# Side-chain changes in a minibinder against UPF0179 protein ENL31_00475

The target was the archaeal UPF0179 protein ENL31_00475.

Target sequence: MITLIGQSLAKEGFEFQYRGPLLECRSCKLKNVCFNLDEGKWYRITKVRDKEHECKIHEGGKVVTVEVEEIPVPIAISTKNVVEGETIAYKPINCKEYACEYYHFCHPLGLRDGFKIKIVKVVDNIECKGNKKNLKKVLVTW

Starting binder: GVEVFEFDDYKELKKFLKKNHKKVADELSSFRIAYLKEEDEDGVTDYRVFEDGDKIFLKIIRN

Co-folded model of the target and the binder:
Amino acid sequence: MITLIGQSLAKEGFEFQYRGPLLECRSCKLKNVCFNLDEGKWYRITKVRDKEHECKIHEGGKVVTVEVEEIPVPIAISTKNVVEGETIAYKPINCKEYACEYYHFCHPLGLRDGFKIKIVKVVDNIECKGNKKNLKKVLVTW
Amino acid sequence: GVEVFEFDDYKELKKFLKKNHKKVADELSSFRIAYLKEEDEDGVTDYRVFEDGDKIFLKIIRN
């Protein structure tokens, strides 16, 4: 699939998490390319194309067309038992420890309570410095 | 190390990034990208932009 990224960051193997479209971009002629991705999903650039475009968000800058592939998303789940290949309902974890090294695993963008997620890989246990127990780092798709 | 910065809006985030983190400023201030990592000869730096309530946060992690 294709999207646009800033020229200085456009290289094969580059990984990023997509946030979503901006309100300012609703009238942009390139929006169908920029909005081609899903919120909270992770992508890896597989090919950089030569076509450049001006972008009003990137003042004075350029965006480049890139080919990307979706990759599994690392998240934290609170469970005693997890099986690779299993589909489960996502349950949010709440805390406000923004400096925690695991914060973004516990608060994945784009996932809401009850979303069906497939466990692709169980990566490790997470030792929460607060009061959360049985945290596991997993790679998921949905 | 971990640094967390708080902003009232994306204009202030953009100003901060343009001044202090020019290479990644356009992508992170566009908020089309929530996370990216940048590698250089000194190591890897992770950048995350997220919201909680009416505030916008920039989290920077150096390896």

All structures and effects described here came from computational prediction, not measurement, and may not reflect real binding.

## Val2→Ala, Asp26→Leu and Phe50→Lys

In the starting binder, Val2 lay against target Ala99, Asp26 against target His58, and Phe50 among target Tyr98, Tyr103 and His104. Our calculations indicated that Val2→Ala, Asp26→Leu and Phe50→Lys together disfavored complex formation. The mutant could not be placed reliably on the target. Putting a charge into an aromatic cluster may have been costly, but the three effects could not be separated.

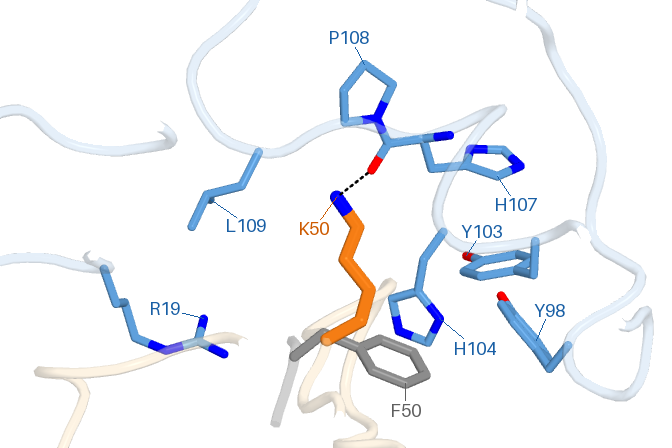
Phe50→Lys near target Tyr98, Tyr103 and His104, with the old side chain in gray, the new one in orange and target residues in blue. Here and below, any dashes link polar atoms that lie close in one sampled model; the text follows the consensus of the predictions, so the two can differ.

## Lys59→Gln

Binder Lys59, on the fourth strand, hydrogen-bonded to the backbone of target Tyr98 and Cys100 and rested against Tyr98, Ala99 and His104. Lys59→Gln was predicted to improve binding, and this mutant became the parent sequence. Glutamine kept both hydrogen bonds without the packing, while binder Val2 and Arg48 reached target Glu101. A neutral amide probably satisfied that backbone at a lower desolvation cost than a charged amine.

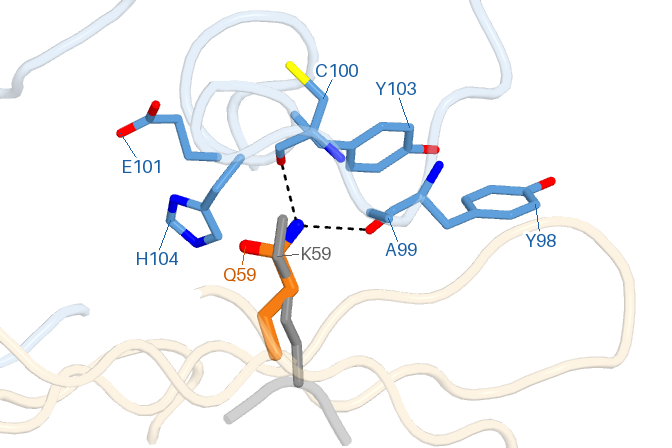
Lys59→Gln beside target Tyr98, Ala99, Cys100 and His104.

## Phe31→Met, Arg48→Glu and Val49→Ser

Binder Phe31 leaned on target Leu22, Arg48 contacted target His104 and the Glu101 backbone, and Val49 just grazed target Arg19. The variant with Phe31→Met, Arg48→Glu and Val49→Ser was expected to lose affinity and was dropped. Met31 and Ser49 both hydrogen-bonded to target Arg19, and Glu48 to His104, but the Glu101 bond disappeared. An acid near that glutamate may have been unfavorable, although no change was isolated here.

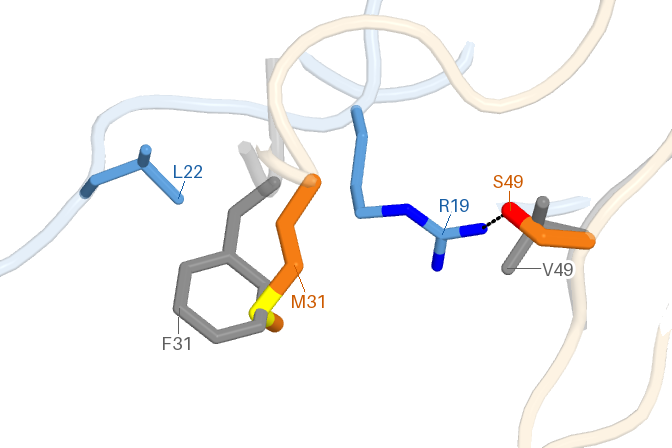
Phe31→Met and Val49→Ser with target Arg19 and Leu22.

## Tyr35→Val

On the binder's second strand, Tyr35 paired backbone to backbone with target Gln17 and touched Trp42 and His104. With Tyr35→Val, modelled binding was essentially preserved, and the parent sequence stayed. Valine kept the pairing and packed against target Gln17 and Trp42. The main chain seemed to matter more than the ring, and β-branched valine suits a strand.

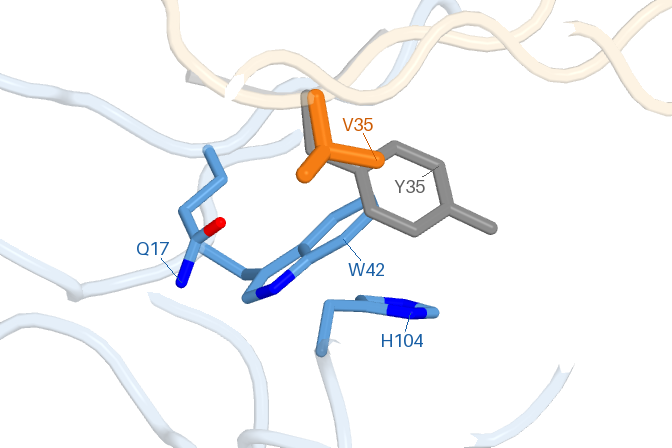
Tyr35→Val near target Gln17, Trp42 and His104.

## Val24→Thr

Binder Val24, in the second helix, only brushed target Leu9. Our calculations indicated that Val24→Thr was roughly neutral toward complex formation, so it was not kept. Threonine found no lasting partner. Binder Glu27 gained a hydrogen bond to target Ser8, while binder Asp26 and Ile33 lost some packing. The position was probably too peripheral for a similarly sized residue to matter.

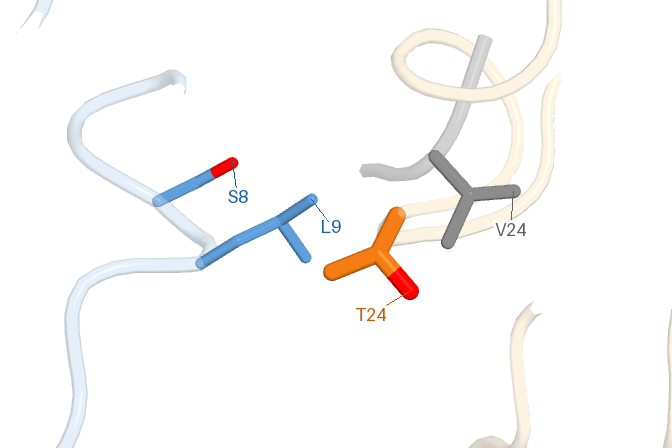
Val24→Thr beside target Ser8 and Leu9.

## Phe31→Lys, Leu36→Met and Arg48→Tyr

Binder Phe31 touched target Leu22, Leu36 touched target Phe14, and Arg48 engaged target Glu101 and His104. Together, Phe31→Lys, Leu36→Met and Arg48→Tyr improved predicted binding, and all three entered the parent sequence. Lys31 stayed against Leu22, Met36 spanned target Leu9 and Phe14, and Tyr48 lay against target Trp42 and His104. Binder Glu51 also formed a salt bridge with target Arg19, and binder Gln59 a hydrogen bond with His104. Wider hydrophobic coverage may have helped, but no single change could be credited.

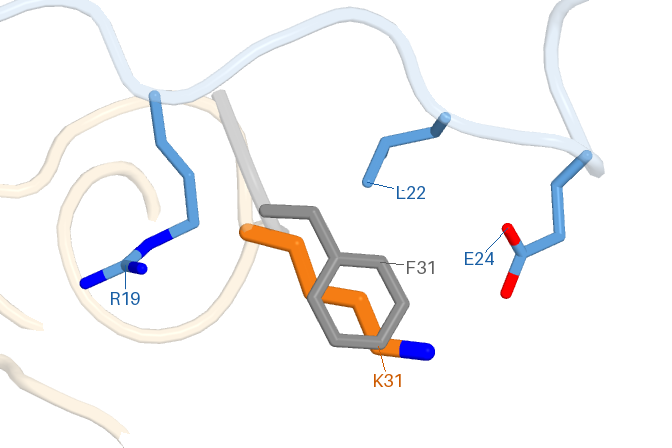
Phe31→Lys with target Arg19, Leu22 and Glu24.

## Glu27→Phe, Asp52→Glu and Phe57→Tyr

Binder Glu27 hydrogen-bonded to target His58 and the Gly6 backbone. Binder Asp52 made a salt bridge with target Lys96 and a hydrogen bond with Tyr98, which binder Phe57 also touched. The variant combining Glu27→Phe, Asp52→Glu and Phe57→Tyr was expected to lose affinity and was set aside. Phe27 covered target Ile5, Ser8 and Leu9, while Glu52 and Tyr57 merely rested on Tyr98. The new packing apparently did not repay the polar bonds lost at two sites.

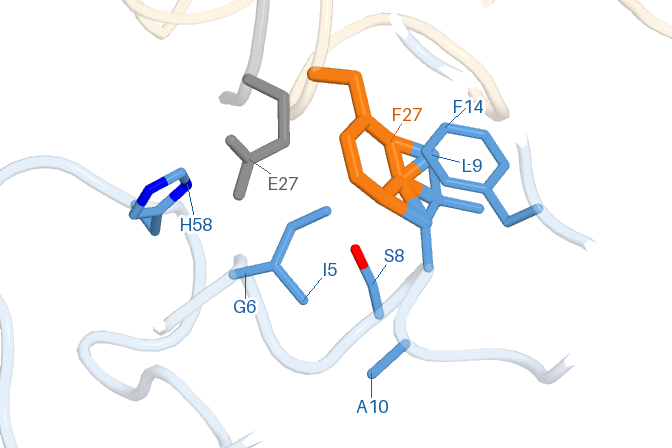
Glu27→Phe among target Ile5, Gly6, Ser8, Leu9 and His58.

## Tyr48→Arg

Binder Tyr48, on the third strand, lay against target Trp42 and His104. In the Tyr48→Arg mutant, computed binding was about preserved, and tyrosine was retained. The restored arginine hydrogen-bonded to target His104 and the Glu101 backbone, while binder Gln59 lost its bond to His104. Either large, flat-ended side chain seemed adequate, suggesting that the earlier triple mutant owed its predicted gain mainly to its other changes.

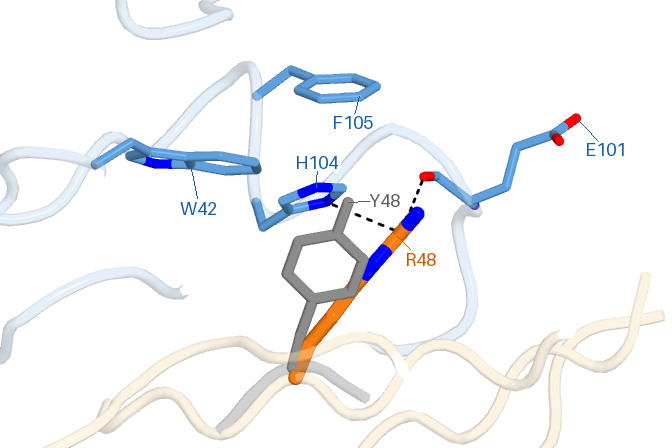
Tyr48→Arg near target Trp42, Glu101 and His104.

## Val4→Leu, Tyr35→Gln and Glu51→Lys

Binder Val4 sat against target Tyr98 and Ala99, Tyr35 paired with target Gln17 and touched Phe16 and Trp42, and Glu51 formed a salt bridge with target Arg19. Our calculations indicated that Val4→Leu, Tyr35→Gln and Glu51→Lys strongly disfavored complex formation, and they were discarded. No trustworthy binding arrangement emerged. Reversing a charge opposite Arg19 was one plausible cause, though either strand change at 4 or 35 could have contributed.

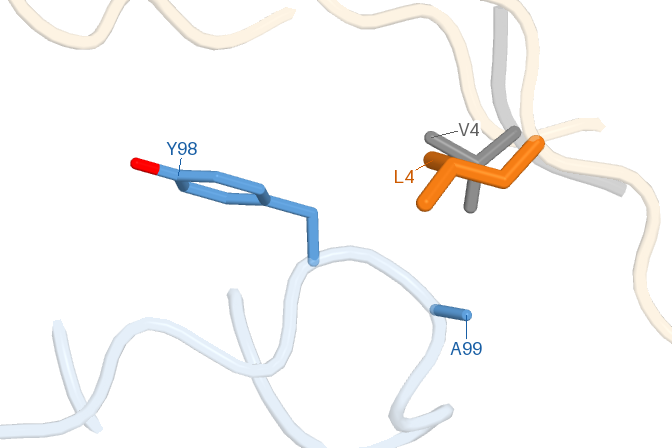
Val4→Leu beside target Tyr98 and Ala99, with the mutant overlaid on the parent's pose.

## Tyr10→Lys

Binder Tyr10, in the first helix, made only glancing contact with target Arg19. Tyr10→Lys was predicted to improve binding and joined the parent sequence. Lysine formed a salt bridge with target Glu24. Binder Lys23 gained contacts with target Ser8, and binder Lys31 exchanged its Leu22 packing for a backbone bond to Arg19, while binder Glu51 lost its salt bridge. A complementary charge probably served this edge better than an underused ring.

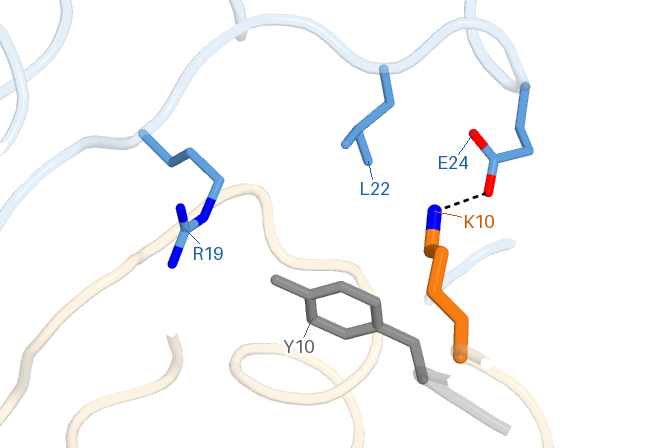
Tyr10→Lys with target Arg19, Leu22 and Glu24.

## Asp26→Leu

Binder Asp26, in the second helix, rested against target His58. The Asp26→Leu variant was expected to lose a great deal of affinity and was not adopted. Leucine touched target His58 and Glu59, but binder Lys23 came away from target Ser8 and Leu9. The bulkier, nonpolar residue may have unseated the helix, and it could also have contributed to the first mutant's result.

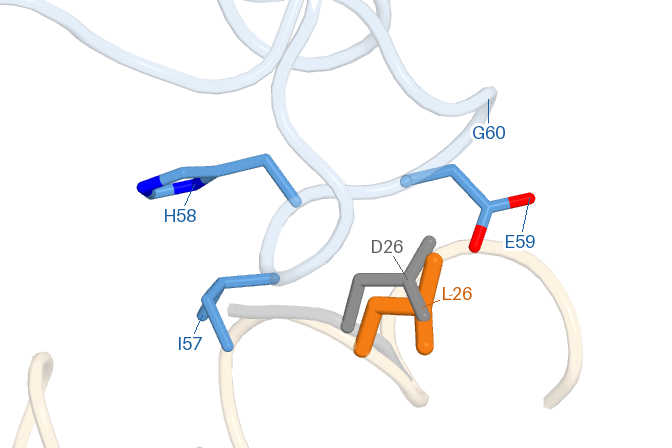
Asp26→Leu beside target Ile57, His58 and Glu59.

## Arg32→Tyr

From a binder loop, Arg32 hydrogen-bonded to target Thr3 and the backbone of Leu4 and Cys34. It also packed against target Tyr18, Leu22 and Cys34 and made main-chain bonds with Arg19 and Gly20. With Arg32→Tyr, modelled binding was sharply diminished, so arginine stayed. Tyrosine kept only the Arg19 bond and lay against target His58 instead. A rigid ring presumably could not match the reach and multiple hydrogen-bond donors of arginine.

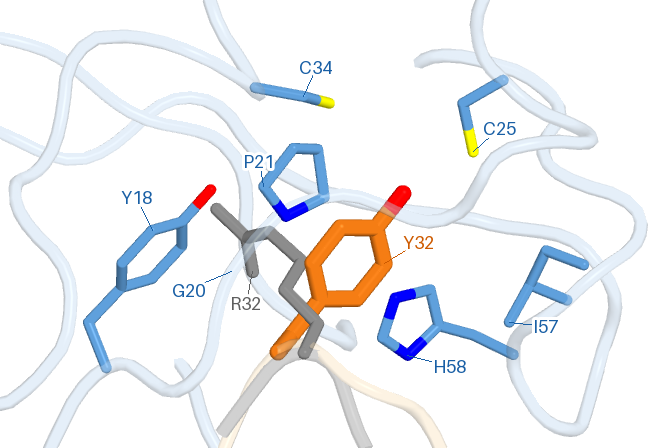
Arg32→Tyr among target Tyr18, Gly20, Cys34 and His58.

## Tyr48→Gln

Binder Tyr48 now touched target Tyr103 and His104. Our calculations indicated that Tyr48→Gln disfavored complex formation, and the parent sequence was unchanged. Glutamine reached only His104, which binder Tyr35 no longer touched. Since arginine had been tolerated and glutamate had appeared in a less favored mutant, size probably counted for more here than aromaticity.

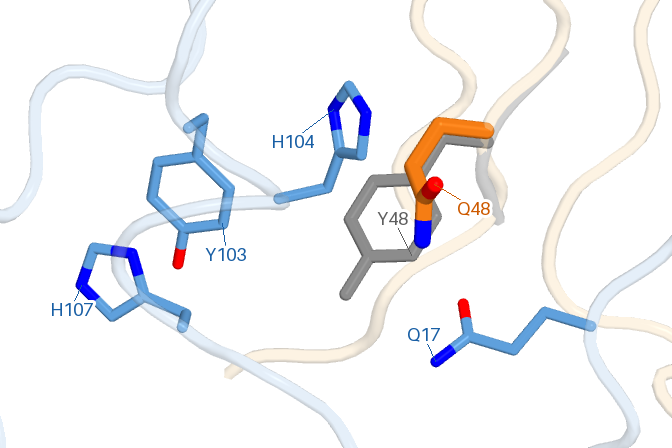
Tyr48→Gln near target Tyr103 and His104.

## Gln59→Trp

Binder Gln59 hydrogen-bonded to the backbone of target Tyr98 and Cys100. Gln59→Trp weakened predicted binding and was left behind. The indole packed against target Tyr98 and Tyr103 but kept only the Tyr98 bond, and binder Val2 and Val4 lost contacts with target Ala99 and Tyr98, respectively. Its bulk likely nudged the first strand away, whereas glutamine offered compact, uncharged hydrogen bonding.

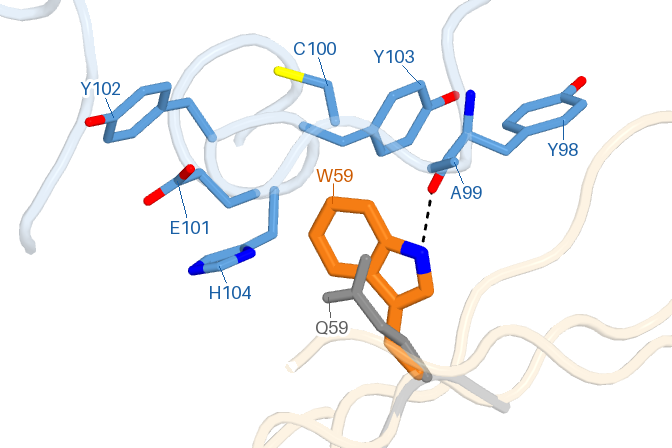
Gln59→Trp with target Tyr98, Ala99, Cys100 and Tyr103.

## Ala34→Leu, Tyr35→His and Phe57→Tyr

Binder Ala34 and Tyr35 both paired with the backbone of target Gln17, with Ala34 also touching target Arg19, and Tyr35 touching Trp42 and His104. Binder Phe57 lay on target Tyr98. The variant with Ala34→Leu, Tyr35→His and Phe57→Tyr was expected to lose much of its affinity and was rejected. The pairing survived and Leu34 reached target Leu109, but His35 packed only against Trp42, Tyr57 scarcely met Tyr98, and binder Val49 lost its bond to Arg19. Crowding at position 34 was a possible cause, though never tested alone.

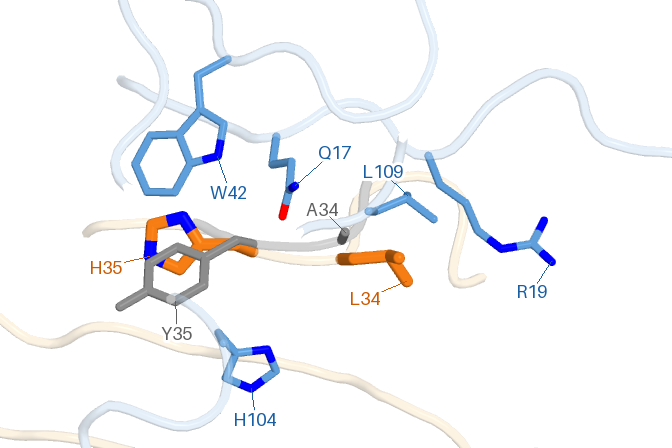
Ala34→Leu and Tyr35→His near target Gln17, Arg19, Trp42 and Leu109.

## Arg32→Asn

Binder Arg32 still tied together target Thr3, Leu4, Cys34 and the stretch from Tyr18 to Leu22. In the Arg32→Asn mutant, computed binding was diminished, and arginine was kept. Asparagine retained the packing against target Tyr18 and Leu22 and the Arg19 backbone bond, but lost the other hydrogen bonds. It was probably too short to reach the deeper partners, though less disruptive than tyrosine.

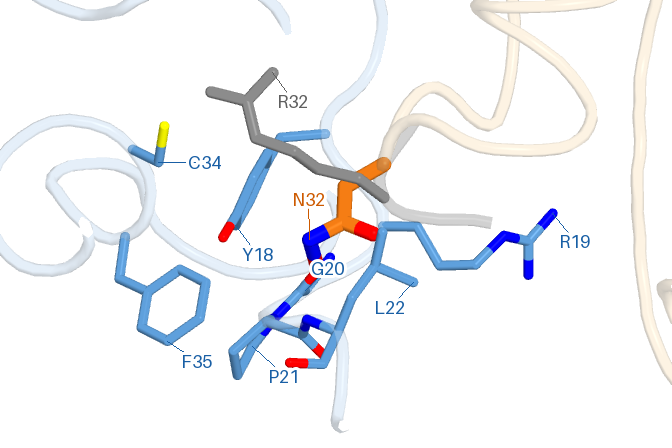
Arg32→Asn among target Tyr18, Arg19, Leu22 and Cys34.

## Glu27→Val

Binder Glu27 hydrogen-bonded to target His58 and the Gly6 backbone while lying against Leu9. Our calculations indicated that Glu27→Val strongly disfavored complex formation, and it was not carried forward. Valine kept only the Leu9 contact, and binder Lys23 let go of target Ser8 and Leu9. Like phenylalanine earlier, it could not replace the carboxylate's bonds, which probably anchored this helix.

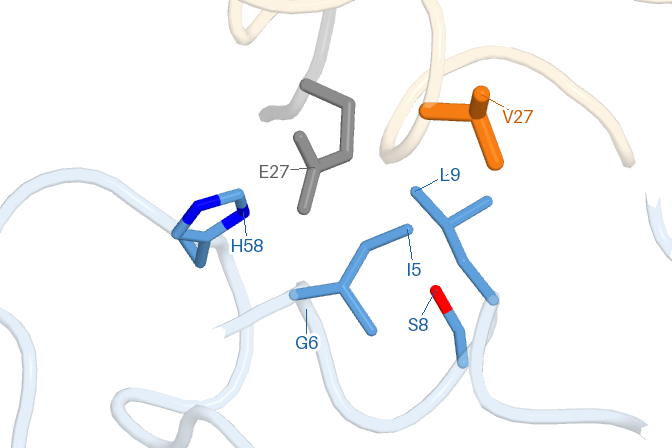
Glu27→Val with target Gly6, Ser8, Leu9 and His58.

## Lys31→Met

Binder Lys31 held target Arg19 only through a backbone hydrogen bond. Lys31→Met was predicted to improve binding and was kept. Methionine preserved that bond and added packing against Arg19, with small contact gains and losses elsewhere. An uncharged, flexible chain likely sat more comfortably beside arginine than another positive charge. This suggested that Met31's earlier poor showing came from the accompanying changes at 48 and 49.

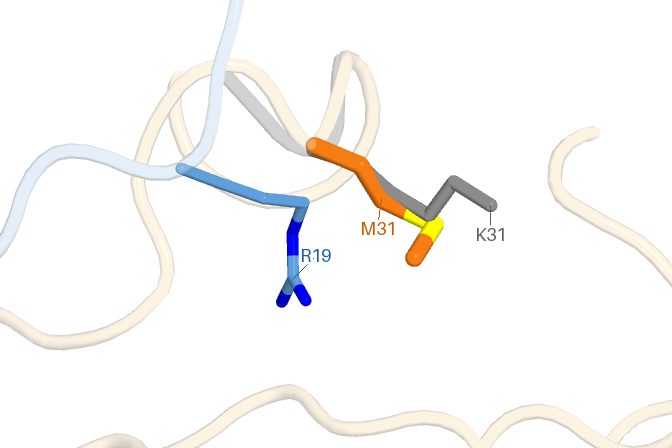
Lys31→Met beside target Arg19.

## The final design and what the target asks of a binder

The last mutant was the best overall, with a confidently modelled interface and far better predicted binding than the start. It differed by Tyr10→Lys, Phe31→Met, Leu36→Met, Arg48→Tyr and Lys59→Gln.

Final binder: GVEVFEFDDKKELKKFLKKNHKKVADELSSMRIAYMKEEDEDGVTDYYVFEDGDKIFLQIIRN

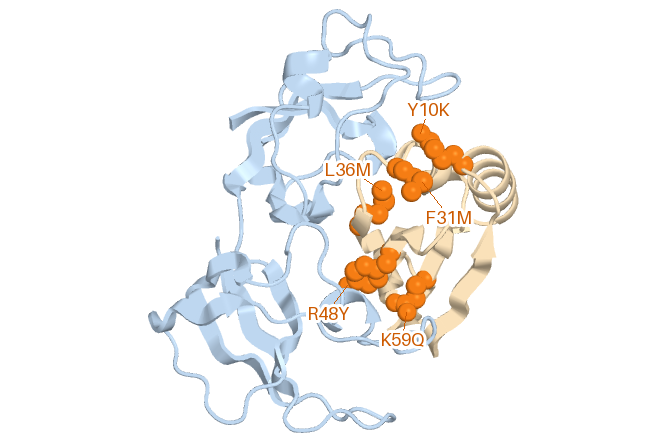
The final complex, with the target in pale blue, the binder in pale orange and side chains that differ from the start as orange spheres.

The predictions favored two polar anchors on the binder: Arg32, reaching target Thr3, Leu4 and Cys34, and Glu27, bonding to target Gly6 and His58. They also favored aspartate over leucine at binder position 26. Binder residues 34 and 35 paired with target Gln17, with tyrosine or valine acceptable at 35, and binder Met36 covered target Leu9 and Phe14.

Along the target surface from Lys96 to His104, the predictions favored a compact amide at binder position 59 and a large residue, tyrosine or arginine, at 48. Binder Val2, Val4, Phe50, Asp52 and Phe57 completed that patch, although they were only changed in combinations. At the edges, the preferred residues were lysine at binder position 10, facing target Glu24, and methionine at 31, beside target Arg19.

The changes to avoid, by these predictions, were shortening Arg32 or residue 48, placing a positive side chain against target Arg19, and trading well-placed hydrogen bonds for hydrophobic bulk.